The target is a cupin domain-containing protein from Pseudomonas.

Target sequence: MSGLTFFKLSDPGIGETGAPAADRLVEGAPTWTTWQLDQQSDRNVATGIWEVTPGAYRSVKGTTWEYCHILSGVSELIEDGQLPRRIQAGDSFVMKPGFTGVWKVLETTRKVWVTVEQQE

Starting antibody Fv, with VH and VL each numbered sequentially: VH: QVQLVESGGGSVQPGRSLRLSCEASGFKFSEDSMHWVRQPPGKGLEWVSSISSDATVKAYADSVKGRFTISRDNARNSLYLQMNSLRLEDTAFYYCAKAKNGGDHPGLYFAYWGQGTLVTVSS VL: QSVLTQPPSASGTPGQRVTISCSGSSSITGYGTVYWYQQLPGTAPKLLIYRIDYRSSGVPDRFSGSRSGTSASLAISGLRSEDEADYYCAARVNVYINVQVFGTGTKVTVL

This is the structural model for those sequences.
Amino acid sequence: MSGLTFFKLSDPGIGETGAPAADRLVEGAPTWTTWQLDQQSDRNVATGIWEVTPGAYRSVKGTTWEYCHILSGVSELIEDGQLPRRIQAGDSFVMKPGFTGVWKVLETTRKVWVTVEQQE
Amino acid sequence: QVQLVESGGGSVQPGRSLRLSCEASGFKFSEDSMHWVRQPPGKGLEWVSSISSDATVKAYADSVKGRFTISRDNARNSLYLQMNSLRLEDTAFYYCAKAKNGGDHPGLYFAYWGQGTLVTVSS
Amino acid sequence: QSVLTQPPSASGTPGQRVTISCSGSSSITGYGTVYWYQQLPGTAPKLLIYRIDYRSSGVPDRFSGSRSGTSASLAISGLRSEDEADYYCAARVNVYINVQVFGTGTKVTVL
Repeated sequence: MSGLTFFKLSDPGIGETGAPAADRLVEGAPTWTTWQLDQQSDRNVATGIWEVTPGAYRSVKGTTWEYCHILSGVSELIEDGQLPRRIQAGDSFVMKPGFTGVWKVLETTRKVWVTVEQQE
Repeated sequence: QVQLVESGGGSVQPGRSLRLSCEASGFKFSEDSMHWVRQPPGKGLEWVSSISSDATVKAYADSVKGRFTISRDNARNSLYLQMNSLRLEDTAFYYCAKAKNGGDHPGLYFAYWGQGTLVTVSS
Repeated sequence: QSVLTQPPSASGTPGQRVTISCSGSSSITGYGTVYWYQQLPGTAPKLLIYRIDYRSSGVPDRFSGSRSGTSASLAISGLRSEDEADYYCAARVNVYINVQVFGTGTKVTVL
């Protein structure tokens, strides 16, 4: 078994299509595609690519720690009670467990992500 | 840890009603959608109903539409299934289930299941 | 009627490889993912595989998933007596309202 997994960031293959649940939809009709490209199941770590179309939805991290690197597009992150933060290609950030806010997609946004699920 | 415990099953005659409950613990119930899945004895799994975290969106299988009502009480961490006009084919184990918390990348896969409660409809 | 079709049974001797297919219309499987559940006798289902080929925590690596076209497969290599169970695939039929459909189920017997 190889110790390496390589991503083709511009052509990641077939992904899983999704959309915000109705109680999380804020504006428009955004849809997304998730490519989970690697996982360490026993360590609750996953990584891949995600892409979302214009609109806005409530983002709730729960027990998930997520590193994001934006590959393309423009969005705003609006943490509850805070001013909007613009994010675009080249930006990196962490969404910590317990985060709640709105992800507003201004231009179709694609990211590389790493999630770690906290255990109780 | 996540626990889901169903109750309210029993034996009833066709045309009667039952109300199932699912008591939840070990997670933030008010932030998750919840689901009912049933299994007739010796047969396969059938999705029955789902409810969004704030109860504003509800979905039902065609076989139960108009007869079953899903509801929840977020203050009590409880999920309910009101089953009216019961039929012989509603005889099944009824499970409540939830997905794993996935943030912005949710899949609809039931990572946590209760142990089930049996509903028997017979004359 | 949304249906994911599985063979009703599959069997093998200890150590063999057993493969279970799951097929449906492109509108069911076209959302890119299929999930697999194991149900041991007298117990609730347990998630084995999500997103086609990712194992749930604690699932041995002798269980594997794959996809070809609108068909998905579960393979059990190194078959063991404790693998005797019912196996169900599942898929999402609508991304907006999170409606799920289960496959018809496959009983795996270890000879």

Every structure and every change in binding described here is a prediction, not a measurement.

The first design, VH H105→E/VL R51→Y, was predicted to destabilize the complex. VH H105 had rested against target W50 and W113 and hydrogen-bonded to E66, while VL R51 had formed a salt bridge with target E16. No reliable binding pose emerged. Placing a carboxylate near one glutamate and withdrawing a positive charge from another could both have hurt. The starting antibody remained the template.

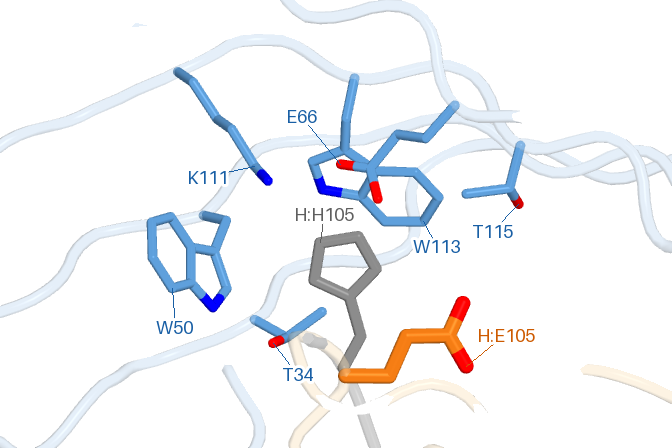
VH H105→E with target W50, E66 and W113, showing the old side chain in gray, the new one in orange and the target's residues in blue. Here and below, any dashes link polar atoms that lie close in one sampled model; the description keeps to bonds found in a majority of the models.

VH D54→R/D104→W was computed to be unfavorable and was dropped. VH D54 had lain close to the like-charged target D23, so arginine might seem a natural fit. VH D104, however, had made salt bridges with target K61 and K111 and hydrogen bonds with Y57 and S59, a network that tryptophan cannot reproduce. The pose became uncertain, and that loss may have masked any benefit at VH 54.

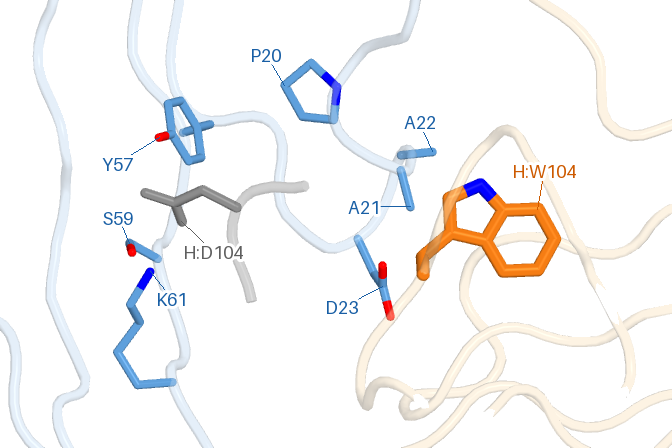
VH D104→W, laid onto the earlier design's pose, near target Y57, S59 and K61.

The pair VH S52→T/VL Y54→F was predicted to stabilize the complex and became the template. In CDR-H2, threonine lay against target D23 as serine had. In CDR-L2, phenylalanine gave up the tyrosine's hydrogen bond to the target Q36 backbone, but its packing extended from Q36 and Q39 to L37 and D38. Broader contact along this strand may have outweighed the lost bond, although the replacements were not tested separately.

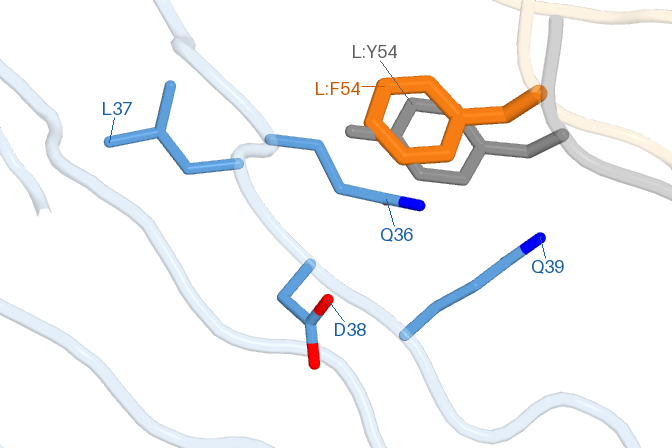
VL Y54→F beside target Q36, L37, D38 and Q39.

For VH E31→D/T56→I/P106→I/VL Y31→W, the computed effect was strongly unfavorable, and the template was kept. VH E31 had contacted target R24 and V60, VH P106 had leaned on target W32, and VL Y31 had paired its backbone with target T17. VH T56 had only grazed the target. With no dependable pose, the cause was unclear, though removing a proline can loosen a loop such as CDR-H3.

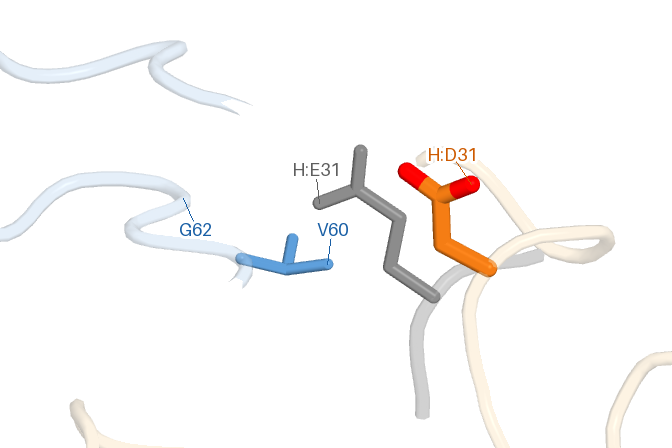
VH E31→D near target V60 and G62.

VH D104→Y/Y112→K was predicted to destabilize the complex severely and was discarded. No trustworthy pose was found. VH Y112 had scarcely reached target E120, so suspicion fell mainly on VH 104. Tyrosine, like tryptophan before it, is bulky and uncharged, probably a poor substitute for a small carboxylate held between two target lysines.

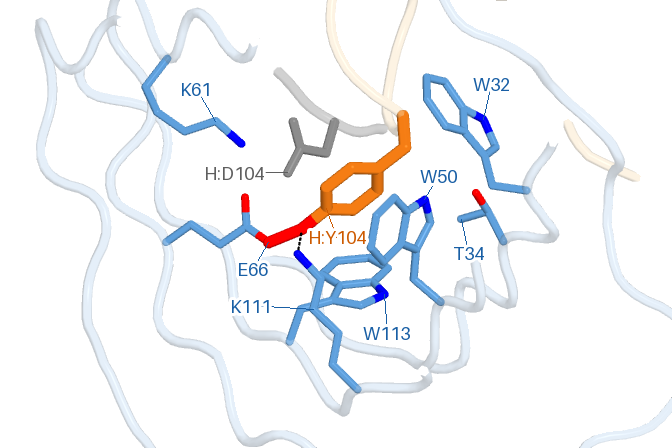
VH D104→Y among target W50, K61, E66 and K111.

A large predicted destabilization followed VH K100→E/G103→R/H105→F/VL R55→Q, which was also set aside. Phenylalanine preserves a ring at VH 105 but cannot hydrogen-bond to target E66. VH K100 and G103 had touched the target only lightly, and VL R55 had bonded to target Q39 through its backbone. Arginine might have crowded the space around the glycine, but the model gave no firm pose in which to check this.

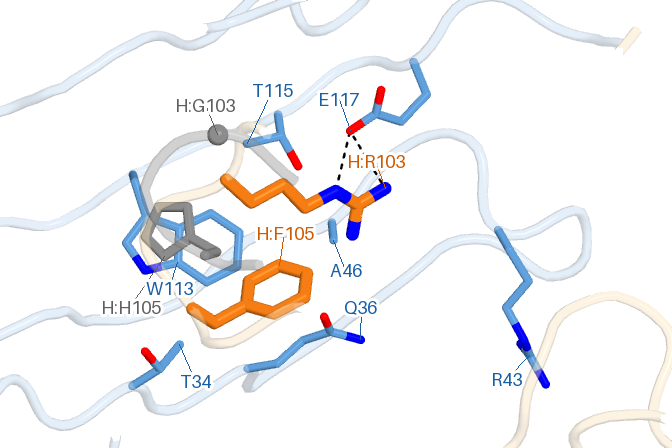
VH H105→F and G103→R with target T34, Q36, W113 and E117.

The design VH F27→L/N101→S/H105→F/VL G32→W was computed to be highly unfavorable, leaving the template unchanged. Its pose was unresolved. VH F27 had made no lasting target contact, and VH N101 and VL G32 only marginal ones. The histidine's bond to target E66 was again the clearest thing removed, although tryptophan in place of a CDR-L1 glycine could also have been disruptive.

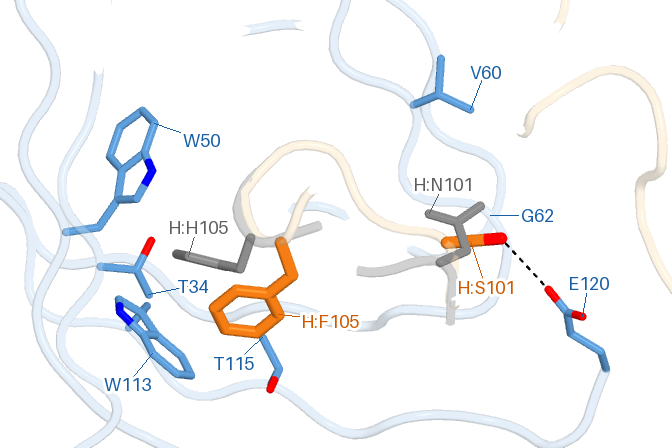
VH H105→F and N101→S with target W50, V60, G62 and W113.

VL Y35→N/Y50→D was predicted to destabilize the complex greatly and was not retained. VL Y35 had hydrogen-bonded to target E16, and the framework residue VL Y50 to target Q36 and Q39. No credible pose remained. The new side chains are polar but much shorter, so they probably could neither reach those partners nor fill the space left by the rings.

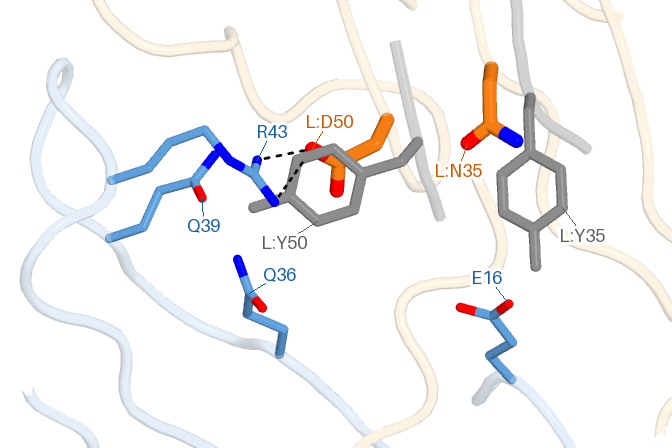
VL Y50→D and Y35→N near target E16, Q36 and Q39.

With VH G26→N/Y112→F, predicted stability was essentially unchanged, and the template stood. Both original residues had merely brushed target E120. Phenylalanine still did so, while asparagine made no persistent contact. At this edge of the interface there was apparently little to gain or lose.

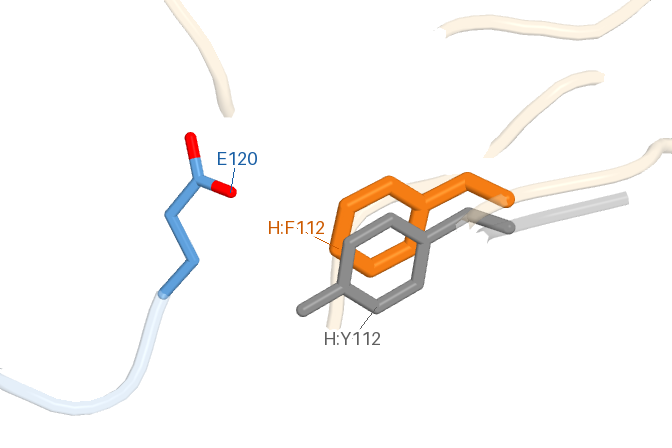
VH Y112→F near target E120.

VH S53→A/VL Y96→V was computed to be unfavorable and was left behind. Alanine kept the backbone hydrogen bond to target D23 but lacked serine's side-chain bond. Valine in CDR-L3 lost both the packing on target A19 and the backbone pairing with A22. The bond from VL Y31 to target T17 and the salt bridge from VL R92 to target E16 also disappeared, suggesting that the disturbance spread along this stretch of the target.

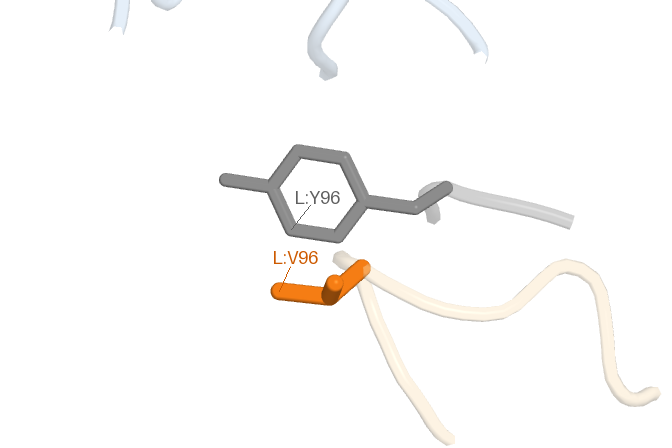
VL Y96→V, with the old binder laid onto the new pose and no target residue close enough to be drawn.

The replacements VH T52→L/H105→V were predicted to be strongly destabilizing and were not adopted. Leucine is bulkier than the threonine that had sat against target D23. Valine offers neither a ring for target W50 and W113 nor a hydrogen-bonding group for E66. As with every design that replaced this histidine, the pose could not be trusted, although the histidine was never changed alone.

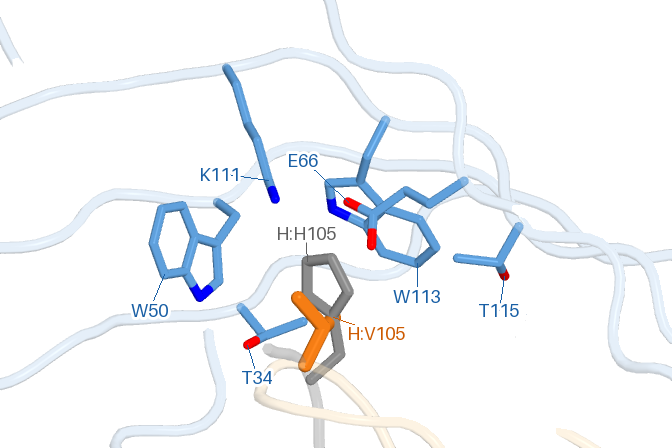
VH H105→V among target T34, W50, E66 and W113.

VH D54→I/VL R92→P was computed to be favorable and became the new template. Isoleucine preserved the packing and backbone hydrogen bond with target D23 while removing a nearby negative charge, plausibly relieving repulsion. VH T52 gained a hydrogen bond to D23 as VH S53 lost its side-chain one. Proline surrendered the arginine's salt bridge with target E16 and its bond to T17, yet VL Y31 now packed on target T17 and VL Y96 on target L25. That salt bridge was thus dispensable here, though proline itself may not have helped.

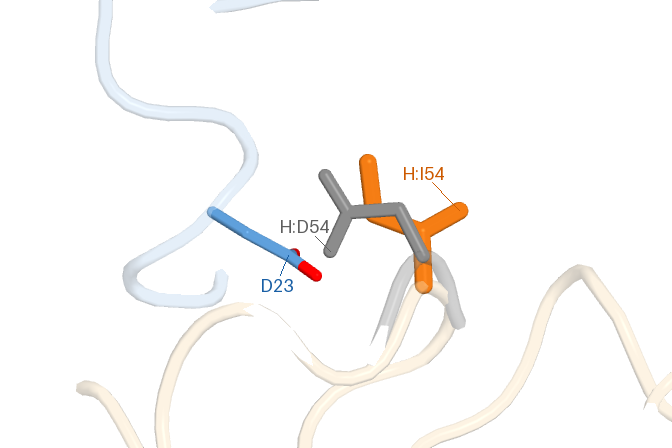
VH D54→I beside target D23.

Together, VH S33→D/T56→K/VL S56→P/V95→I were predicted to stabilize the complex further and were carried forward. Lysine turned a glancing contact with target D23 into packing and a backbone hydrogen bond, and its charge may suit that acidic residue, though no salt bridge appeared. Isoleucine covered target G18 and A19 as valine had, while the aspartate and proline were peripheral. Elsewhere, VH A55 gained a backbone bond to target D23 and VH D104 packed on target W103, but VL Y96 lost some contacts. No single replacement could be credited.

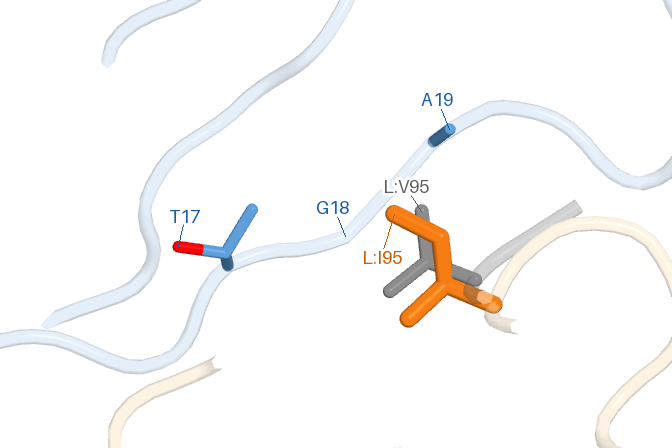
VL V95→I against target T17, G18 and A19.

The computed effect of VH G102→N/VL T33→A was favorable, and this design took over as the template. Where glycine had hardly met the target, asparagine packed on target K61 and hydrogen-bonded to T63. Its neighbors VH N101 and G103 gained backbone bonds to target R24 and V60, respectively. Alanine still touched target E16 but lost threonine's hydrogen bond, so better seating of CDR-H3 seemed the likelier source of the gain.

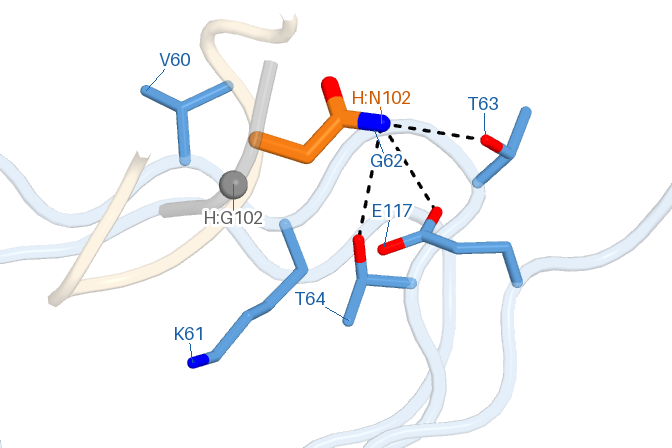
VH G102→N with target V60, K61, G62 and T63.

VL Y31→G/P56→S was predicted to destabilize the complex and was not kept. Glycine lost both the packing and the backbone pairing with target T17, perhaps because the ring had helped hold CDR-L1 in place. The restored serine skimmed target S41 just as proline had. VH N102 also lost its packing on target K61, and VL R51 its packing on target E16.

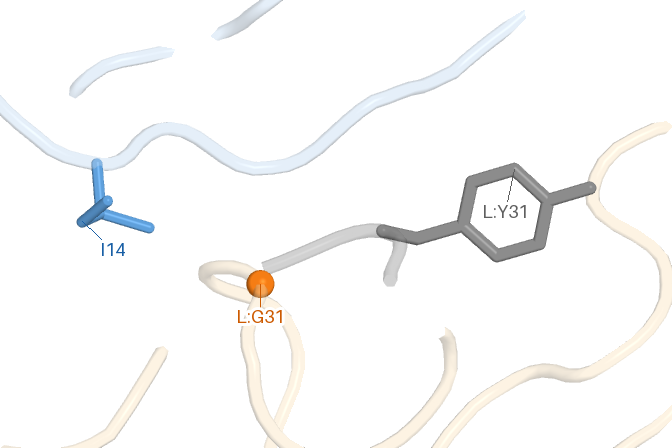
VL Y31→G near target I14, with the old binder laid onto the new pose.

The best design overall carried VH S33→D/S52→T/D54→I/T56→K/G102→N and VL T33→A/Y54→F/S56→P/R92→P/V95→I. Its interface was modelled with confidence, and it was predicted to form a far more stable complex than the starting antibody.

Final sequence: VH: QVQLVESGGGSVQPGRSLRLSCEASGFKFSEDDMHWVRQPPGKGLEWVSSITSIAKVKAYADSVKGRFTISRDNARNSLYLQMNSLRLEDTAFYYCAKAKNNGDHPGLYFAYWGQGTLVTVSS VL: QSVLTQPPSASGTPGQRVTISCSGSSSITGYGAVYWYQQLPGTAPKLLIYRIDFRPSGVPDRFSGSRSGTSASLAISGLRSEDEADYYCAAPVNIYINVQVFGTGTKVTVL

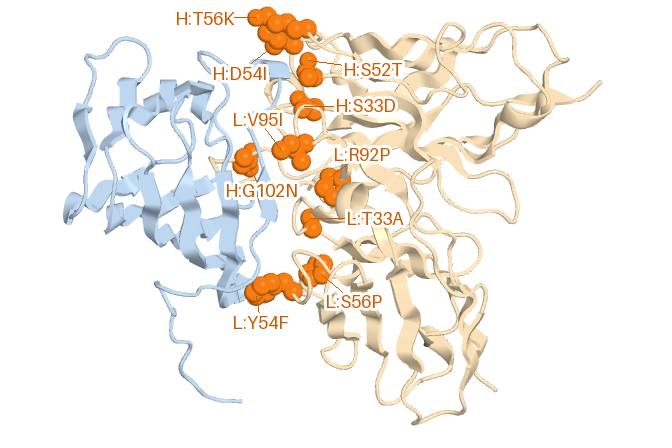
The whole final complex, with the target in pale blue, the binder in pale orange and the side chains that differ from the start as orange spheres.

Against this target, the predictions favored a CDR-H3 that kept aspartate at VH 104 for target K61 and K111, and histidine at VH 105 for target W50, W113 and E66. They also favored asparagine at VH 102, reaching target T63. Around target D23, the preferred CDR-H2 offered backbone hydrogen bonds, a small hydroxyl side chain at VH 52 and no negative charge at VH 54. In the light chain, the favored designs retained VL R51 and Y35 by target E16, VL Y50 by target Q36 and Q39, and VL Y31 and Y96 along target T17 to A22, with phenylalanine at VL 54 lying on the Q36 to Q39 strand.

The predictions argued against large aromatics at VH 104, against replacing VH H105, and against shrinking those light-chain tyrosines. Because replacements were always made in groups, each of these preferences remains an inference.